The target is the Hpt domain-containing protein of Treponema phagedenis.

Target sequence: MSMDKSTVLNASLALERLGGDTEIYDSLRKTFLEVYANDIEKSLKPVFSLPVSELFSDAEAAHVTHQLKGAALSIGAEKLGNLASEINNLLREQHTSTEQLIEQLTAMLNDLRKYYAQTRAALQA

Starting nanobody (VHH), numbered sequentially along the chain: QVQLVESGGGLVQAGGSLRLSCAASGSISDAFMMGWYRQAPGKQRELVAAIFFNDLIIYADSVKGRFTLSRDNAKNTVYLQMNSLKPEDTAVYYCNVNTDRSYWGQGTQVTVSS

This is the structural model for those sequences.
């Protein structure tokens, strides 16, 4: 089964993984909104409180992007979850920064803000 | 590709215990959700227990306090310890692992006699 990584919120895919259990899905959705209820800069402080160049050597930045990936995918937030996965992979694979990597990660973080806002809007519609 | 092989099922008397194992052919450390489902004859498949990326564990109400889910990432294995088994626990038990894809085992029969 292929997953559509561009979808903002695929609740039916997430429900399918849960065997159609809407009560468990609603619980996961509520937990996501509670944990990531504020703006992304507060929710992912280790990522947004440091210069981008320092993120490549920061274990907490890698940890929180891993956590966001799992939280997003568990509720079907495919677009957000897959971007978080790409950021996490970049941080885990690269231990020193270059100007090119800094530019790449900066662009990805700008997309992360956008996708986070889209995901919250979709969850609250 | 991840292949899942369940083991540990069988026939047991009520009150007994079984431990199910689910061996994966690849790494499960990146799974955001994994666990066990069961399906009794004529019934819909239901979630029994699941563990998420953040170590949150959810159990069906009917098994809470009797079943324990665990994982061993080094062995790429998910376990379900089933204690105080009841005839209504009789079902085929399926392992499920979700990474970039959803993987299912072929199932292992658990039969609890009264």
């Amino acid at each position: 089964m292929s997953m559509d990584k561009s979808t903002v919120l695929n609740a039916s895919l997430a429900l399918e993984r849960l065997g159609g259990d809407t009560e468990i899905y609603d619980s996961l959705r509520k937990t996501f909104l509670e944990v990531y209820a504020n703006d992304i800069e507060k929710s992912l402080k280790p990522v947004f409180s440091l210069p981008v160049s320092e993120l490549f050597s920061d274990a907490e930045a890698a940890h929180v992007t891993h956590q966001l990936k799992g939280a997003a995918l568990s509720i079907g937030a495919e677009k957000l979850g897959n971007l978080a996965s790409e950021i996490n992979n970049l941080l885990r694979e690269q231990h020193t920064s270059t100007e090119q990597l800094i530019e790449q990660l900066t662009a990805m973080l700008n997309d992360l803000r956008k996708y986070y806002a889209q995901t919250r809007a979709a969850l609250q519609a | 590709q991840v292949q899942l092989v369940e083991s540990g099922g069988g026939l047991v008397q009520a009150g007994g215990s079984l431990r199910l194992s689910c061996a994966a052919s690849g790494s499960i450390s990146d799974a955001f959700m994994m666990g066990w489902y069961r399906q009794a004859p004529g019934k819909q498949r239901e979630l029994v227990a699941a563990i998420f990326f953040n170590d949150l564990i959810i159990y069906a109400d009917s098994v809470k306090g009797r079943f324990t889910l665990s994982r061993d990432n080094a062995k790429n294995t998910v376990y379900l310890q089933m204690n105080s088994l009841k005839p209504e626990d009789t079902a085929v038990y399926y392992c499920n692992v979700n990474t970039d894809r959803s993987y299912w085992g072929q199932g292992t029969q658990v039969t609890v006699s009264s």

The structures and binding effects described here are inferred by computation and have not been observed in experiments.

The first candidate introduces Asn98→Met and Arg101→Ser into CDR3 of the starting nanobody, the initial working design. Asn98 only grazes target Arg17, and Arg101 has no lasting contact with the target. The binder bearing both mutations is predicted to perform like the working design, which is retained. The pose shifts, with Met98 brushing target Leu18 and Ser101 making no consistent contact. Exchanging one marginal contact for another probably adds little.

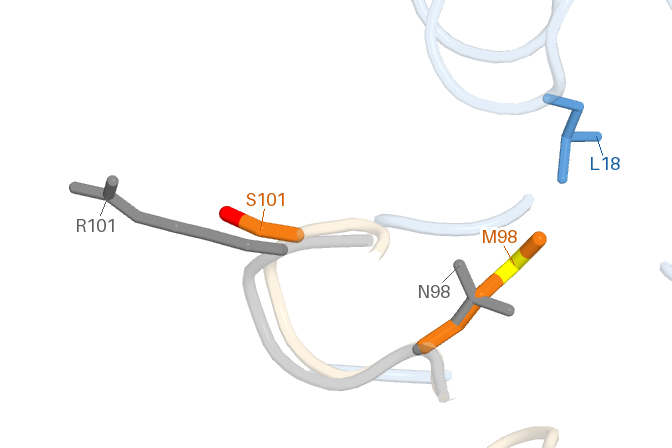
Asn98→Met and Arg101→Ser with target Leu18, the old binder overlaid on the new pose (in close-ups, old side chains are gray, new ones orange and target residues blue). In every panel, a dashed line is a polar contact in that particular model; the text counts only contacts that most of the models share.

The next candidate carries Phe32→Thr in CDR1, where the phenyl ring rests against target Arg17, Gly70, Leu73 and Ser74. The bottom line is poorer predicted binding, and the mutation is dropped. No reliable binding geometry emerges. Glycine and serine leave room on a helix surface for a broad, flat side chain, and threonine is probably too small to cover this patch.

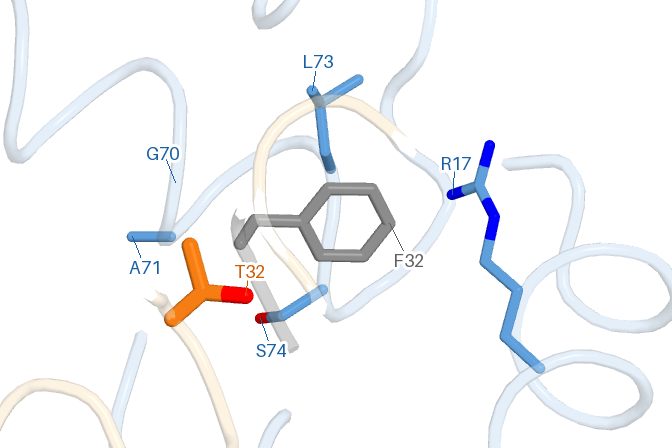
Phe32→Thr with target Arg17, Gly70, Ala71, Leu73 and Ser74.

Phe53→Ile in CDR2 is then paired with Asn98→Glu in CDR3. Phe53 lies on target Gln67, Gly70 and Ala71, while Asn98 skims target Arg17. Modeling suggests that the pair loosens binding relative to the working design, and neither mutation is kept. The pose is uncertain. Branched isoleucine may fit these small helix residues less well than a ring does, but its effect cannot be separated from that of the added charge.

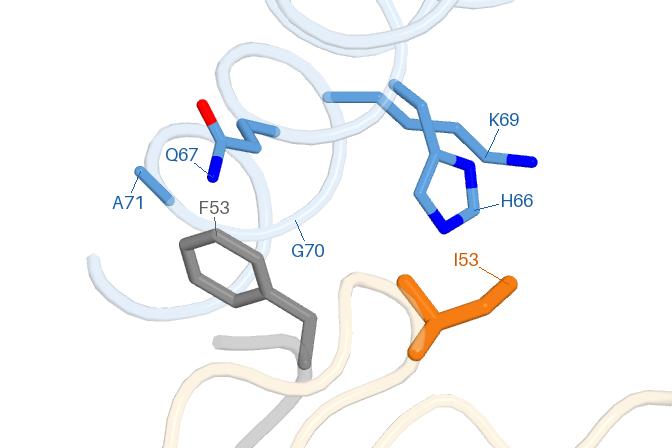
Phe53→Ile with target His66, Gln67, Lys69, Gly70 and Ala71.

Another candidate combines Phe32→Glu and Phe53→Leu, replacing the two binder rings that meet at target Gly70 and extend toward Leu73 and Ala71, respectively. This binder is predicted to underperform the working design and is set aside. It cannot be placed on the target with confidence. Burying a carboxylate on a largely nonpolar patch would be costly, and leucine offers less flat surface than phenylalanine, so either mutation could be responsible.

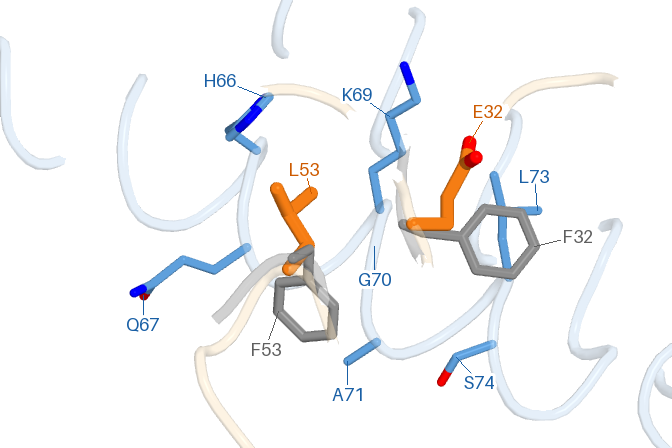
Phe32→Glu and Phe53→Leu with target His66, Gln67, Lys69, Gly70, Ala71, Leu73 and Ser74.

Asn54→Leu changes a polar CDR2 residue that makes only glancing contact with target Gln67. The net result is improved predicted binding, and this candidate becomes the working design. Leu54 settles against target Val35, and the surrounding contacts adjust. Binder Tyr37 now leans on target Arg17, Phe52 reaches target Leu18, and Phe53 trades target Gln67 for Thr31, while binder Met33 loses its packing against Leu18. The gain plausibly comes from pairing two hydrophobic side chains, together with this reseating of the loop.

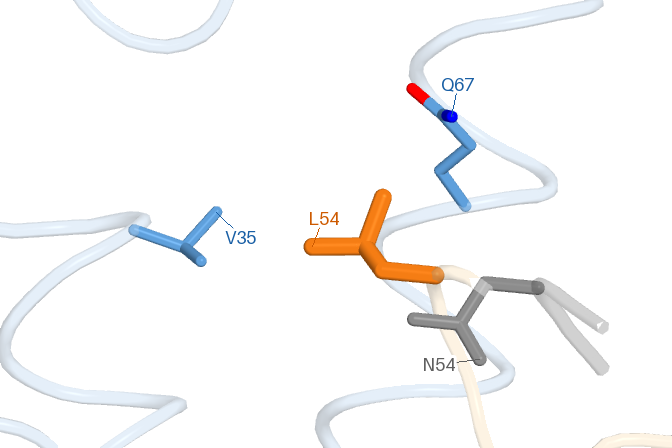
Asn54→Leu with target Val35 and Gln67.

On this background, Phe53→Tyr adds a hydroxyl to the ring that now contacts target Thr31, Ala71 and Ser74. The modeled complex suggests essentially no change in binding, so the working design keeps phenylalanine. Tyr53 retains Ala71 and Ser74 and touches Gly70 in place of Thr31, while binder Tyr37 no longer packs against target Arg17. The shared aromatic ring appears to be what matters, with the hydroxyl tolerated but unrewarded.

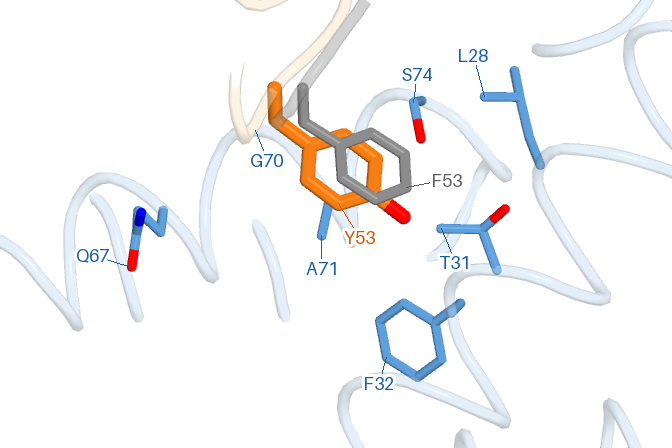
Phe53→Tyr with target Leu28, Thr31, Phe32, Gln67, Gly70, Ala71 and Ser74.

Leu54→Gly removes the CDR2 side chain that sits against target Val35. The glycine-bearing binder is expected to underperform the working design, and Leu54 stays. The model yields no dependable pose. Glycine offers Val35 no side chain and may also make the loop more flexible, consistent with the earlier preference for leucine over asparagine.

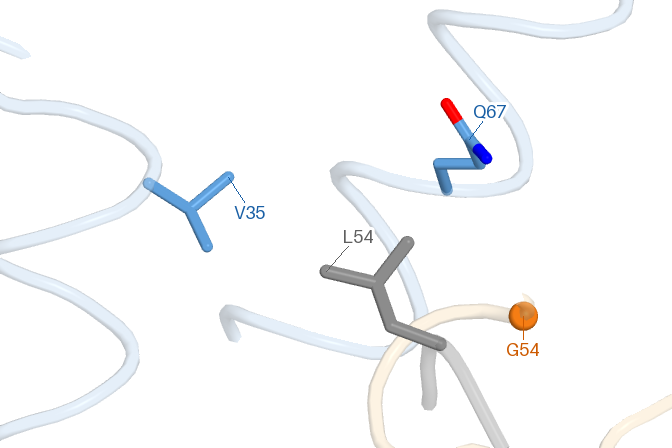
Leu54→Gly with target Val35 and Gln67.

The following candidate joins Asp30→Tyr in CDR1 with Leu56→Ser in CDR2. Asp30 is in slight contact with target His66, Lys69 and Arg92, and Leu56 with target Leu28 and Thr31. Taken together, the mutations give poorer predicted binding and are discarded. The binder's placement is unresolved. One mutation removes a negative charge beside basic residues and the other removes nonpolar surface beside a leucine, and either loss could matter.

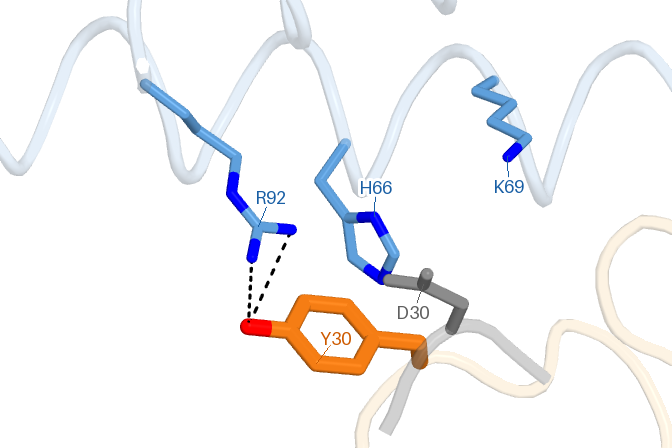
Asp30→Tyr with target His66, Lys69 and Arg92.

Phe52→Tyr and Phe53→Val alter adjacent rings in CDR2. Phe52 contacts target Leu18 and Leu28, and Phe53 spans target Thr31, Ala71 and Ser74. The calculations suggest looser binding than for the working design, which keeps both phenylalanines. No convincing pose is obtained. A hydroxyl among the leucines may lack a hydrogen-bond partner, and valine is probably too short to replace the neighboring ring, although neither effect is isolated.

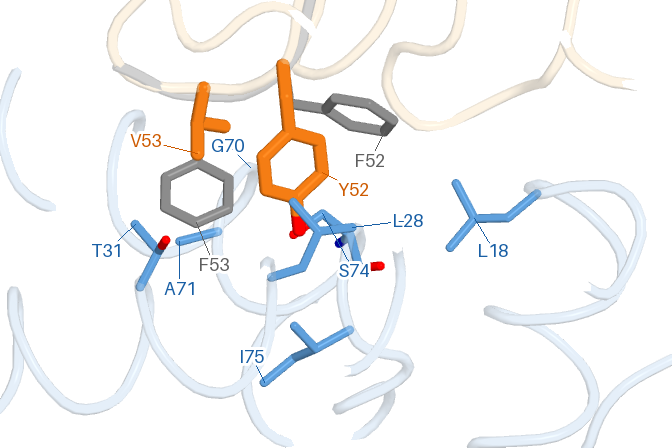
Phe52→Tyr and Phe53→Val, overlaid on the earlier design's pose, with target Leu18, Leu28, Thr31, Gly70, Ala71, Ser74 and Ile75.

Met33→Gln and Met34→Ile are introduced together in CDR1. Met33 now only brushes target Arg17, and Met34 has no persistent target contact. The binder bearing this pair is predicted to outperform the working design and replaces it. Gln33 lightly touches target Arg17 and Leu18, while Ile34 makes no regular contact. These contacts do not explain the gain. An effect on loop shape is possible, but neither mutation can be credited alone.

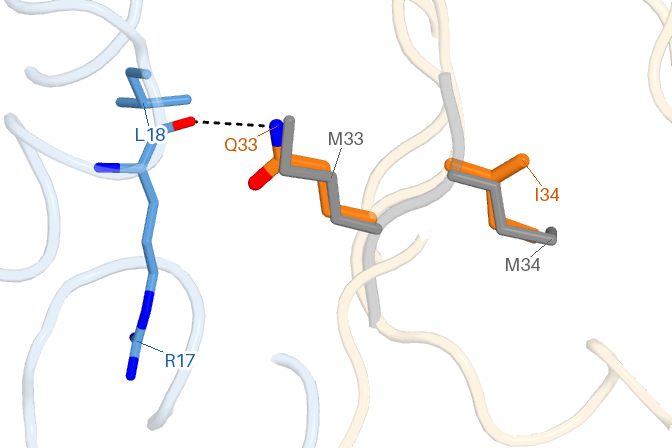
Met33→Gln and Met34→Ile with target Arg17 and Leu18.

The next candidate pairs Phe32→Tyr with Phe52→Ile. Binder Phe32 still covers target Arg17, Gly70, Leu73 and Ser74, and Phe52 lies against target Leu18 and Leu28. The bottom line is much poorer predicted binding, and the working design stands. The complex has no well-defined geometry. Tyrosine preserves a ring whereas isoleucine removes one, making position 52 the likelier source of the loss, though this candidate alone cannot establish that.

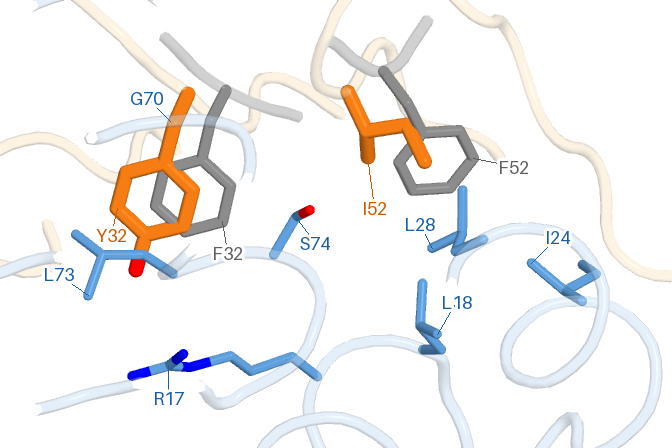
Phe32→Tyr and Phe52→Ile with target Arg17, Leu18, Ile24, Leu28, Gly70, Leu73 and Ser74.

Leu56→Asn places an amide of similar size at the CDR2 position that skims target Leu28 and Thr31. The modeled complex suggests that this loosens binding, and the mutation is not adopted. Asn56 holds no steady contact with the target. Even a light nonpolar contact at the rim may therefore be useful, whereas an amide is likely to prefer water.

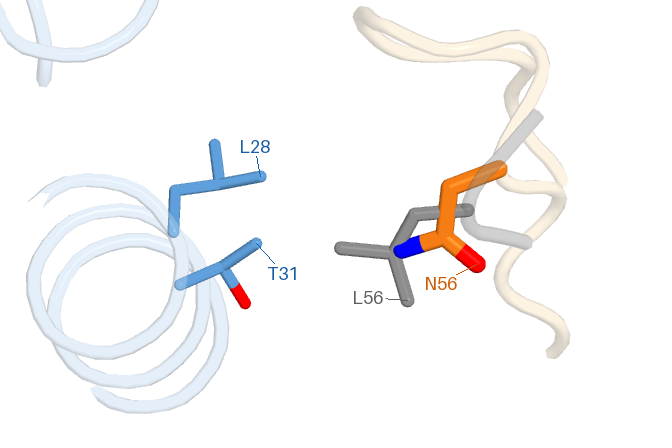
Leu56→Asn with target Leu28 and Thr31.

Leu56→Tyr puts a larger, aromatic side chain at the same position beside target Leu28 and Thr31. This binder is predicted to underperform the working design, so leucine remains. Tyr56 does lie against Leu28, and the contacts alone do not account for the decline. With asparagine also disfavored, the site seems to suit a medium-sized aliphatic residue. A closer contact need not mean a better overall fit.

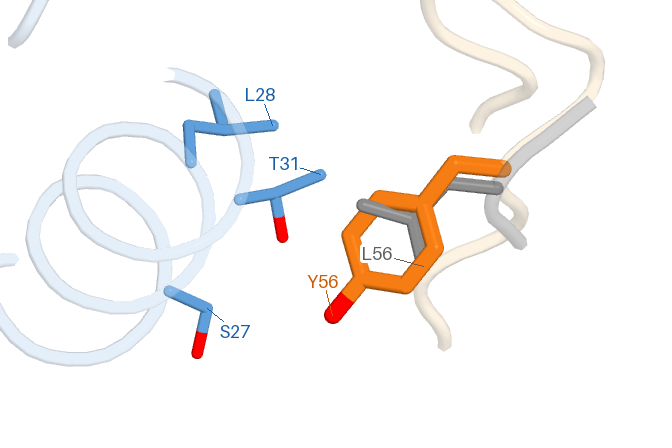
Leu56→Tyr with target Ser27, Leu28 and Thr31.

Ile58→Leu exchanges isomers at a CDR2 position that rests on target Ile24 and Leu28. The result is greatly improved predicted binding, and this candidate becomes the working design. Leu58 keeps both partners and also reaches target Ser27. Because size and hydrophobicity barely change, shape is the probable cause. Leucine branches one carbon farther from the backbone, which may let it fit more snugly along this target helix.

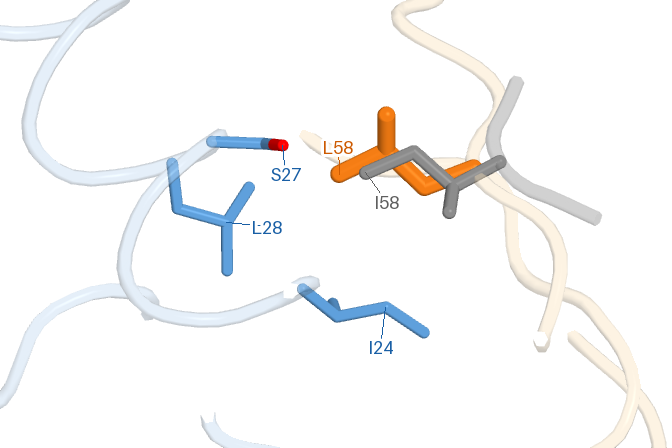
Ile58→Leu with target Ile24, Ser27 and Leu28.

Phe52→Val shortens the CDR2 side chain that now contacts target Leu18, Ile24 and Leu28. Modeling suggests that this loosens binding sharply, and Phe52 is retained. Val52 reaches only Leu28. Elsewhere, the binder gains a backbone hydrogen bond from Phe32 to target Ser74, and its Tyr37 and Phe53 pick up target Gly19 and Leu28, respectively. However, binder Asp30 loses its salt bridge to target Arg92, Leu56 leaves target Thr31, and Leu58 leaves target Ser27. The large ring probably fills the hydrophobic cluster and sets the position of its neighbors, a role that the new contacts do not replace.

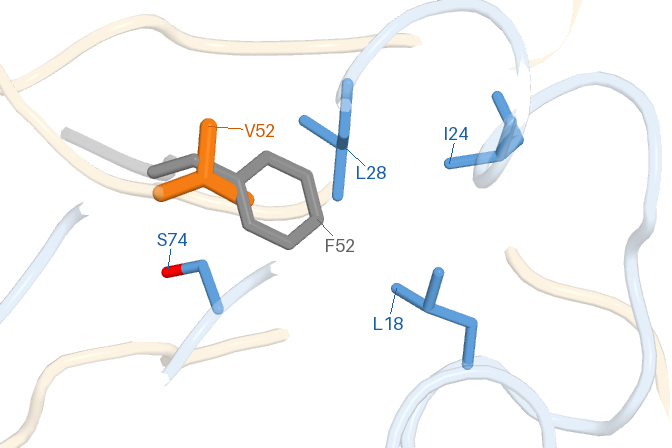
Phe52→Val with target Leu18, Ile24, Leu28 and Ser74.

A further candidate combines Gln33→Leu in CDR1 with Leu54→Val in CDR2. Gln33 grazes target Arg17 and Leu18, while Leu54 sits against target Val35 and Gln67. The binder bearing both is predicted to fall far short of the working design and is discarded. Leu33 contacts target Leu28, Val54 contacts target His66 instead of leucine's partners, and binder Phe53 loses target Ser74. Valine may be too short to reach Val35, in keeping with the other substitutions at position 54, but Leu33 could also disturb the fit.

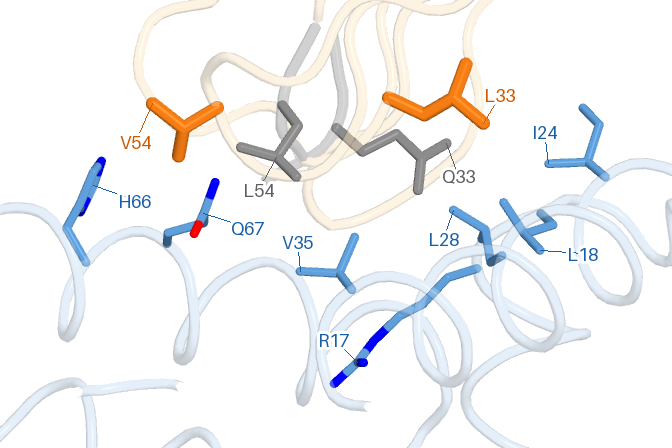
Gln33→Leu and Leu54→Val with target Arg17, Leu18, Ile24, Leu28, Val35, His66 and Gln67.

Arg101→Lys preserves the positive charge at a CDR3 position with no sustained target contact. On balance, predicted binding is unaffected, and the working design keeps arginine. Lys101 likewise stays clear of the interface, although binder Tyr37 gains packing against target Arg17. Together with the earlier candidate containing Ser101, this suggests that the position contributes little.

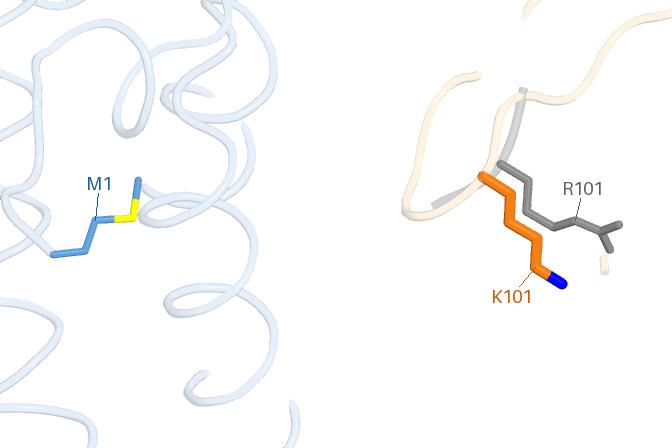
Arg101→Lys with target Met1.

Phe32→Tyr is next combined with Asp100→Met in CDR3. Binder Phe32 lies on target Arg17, Gly70, Leu73 and Ser74, whereas Asp100 has no stable target contact. The modeled complex suggests that binding is about the same, and neither mutation is carried forward. Tyr32 keeps Gly70, Leu73 and Ser74 but loses Arg17, and Met100 reaches target Leu73, Asn82 and Ser85. The mutations may each be neutral or may offset one another. Tyrosine is tolerated at position 32 in this context, which supports the suspicion that Phe52→Ile drove the earlier large loss.

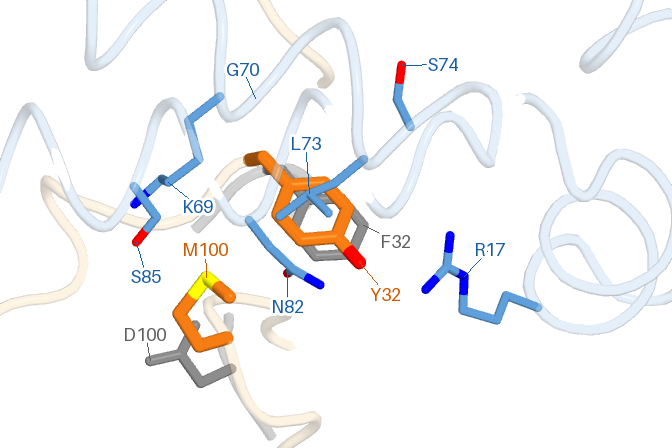
Phe32→Tyr and Asp100→Met with target Arg17, Lys69, Gly70, Leu73, Ser74, Asn82 and Ser85.

The best design overall carries Met33→Gln, Met34→Ile, Asn54→Leu and Ile58→Leu. It is predicted to bind far better than the starting nanobody, and its interface is modeled with confidence.

Final sequence: QVQLVESGGGLVQAGGSLRLSCAASGSISDAFQIGWYRQAPGKQRELVAAIFFLDLILYADSVKGRFTLSRDNAKNTVYLQMNSLKPEDTAVYYCNVNTDRSYWGQGTQVTVSS

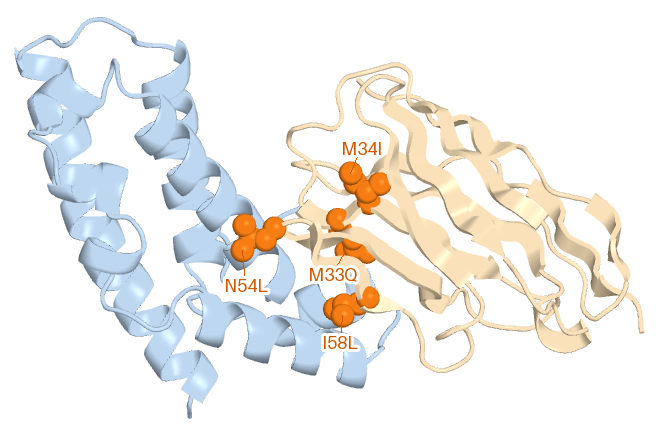
The whole final complex, with the target in pale blue, the binder in pale orange and side chains that differ from the start as orange spheres.

For this target, the predictions favor a closely fitted hydrophobic surface built mainly from CDR1 and CDR2, with three aromatic rings at its center. Binder Phe52 fills the cluster of target Leu18, Ile24 and Leu28, binder Phe32 covers target Arg17, Gly70, Leu73 and Ser74, and binder Phe53 lies against target Thr31, Phe32, Ala71 and Ser74. Tyrosine is an acceptable alternative at position 53 and, at least alongside Met100, at position 32. Around the rings, leucine is preferred at position 54 against target Val35 and Gln67, at 56 against target Thr31, and especially at 58 against target Ile24, Ser27 and Leu28. Gln33 and Ile34 are favored as a pair, for reasons the contacts leave unclear.

Polar contacts border this core. The backbone of binder Ser29 hydrogen-bonds to target His66, and binder Asp30 forms a salt bridge with target Arg92. In the framework, Tyr37 hydrogen-bonds to the backbone of target Arg17, and Leu47 adds nonpolar contact with target Leu18 and Ile24. None of these binder residues is mutated on its own, nor is Asp61, whose negative charge lies close to that of target Glu23.

The predictions argue against replacing the rings with smaller or charged side chains, shortening Leu54, or placing a polar or bulky residue at position 56. The CDR3 mutations examined bring no predicted advantage, and the clearest modeled gains come from matching aliphatic side chains in CDR2 to the shape of the target's helices.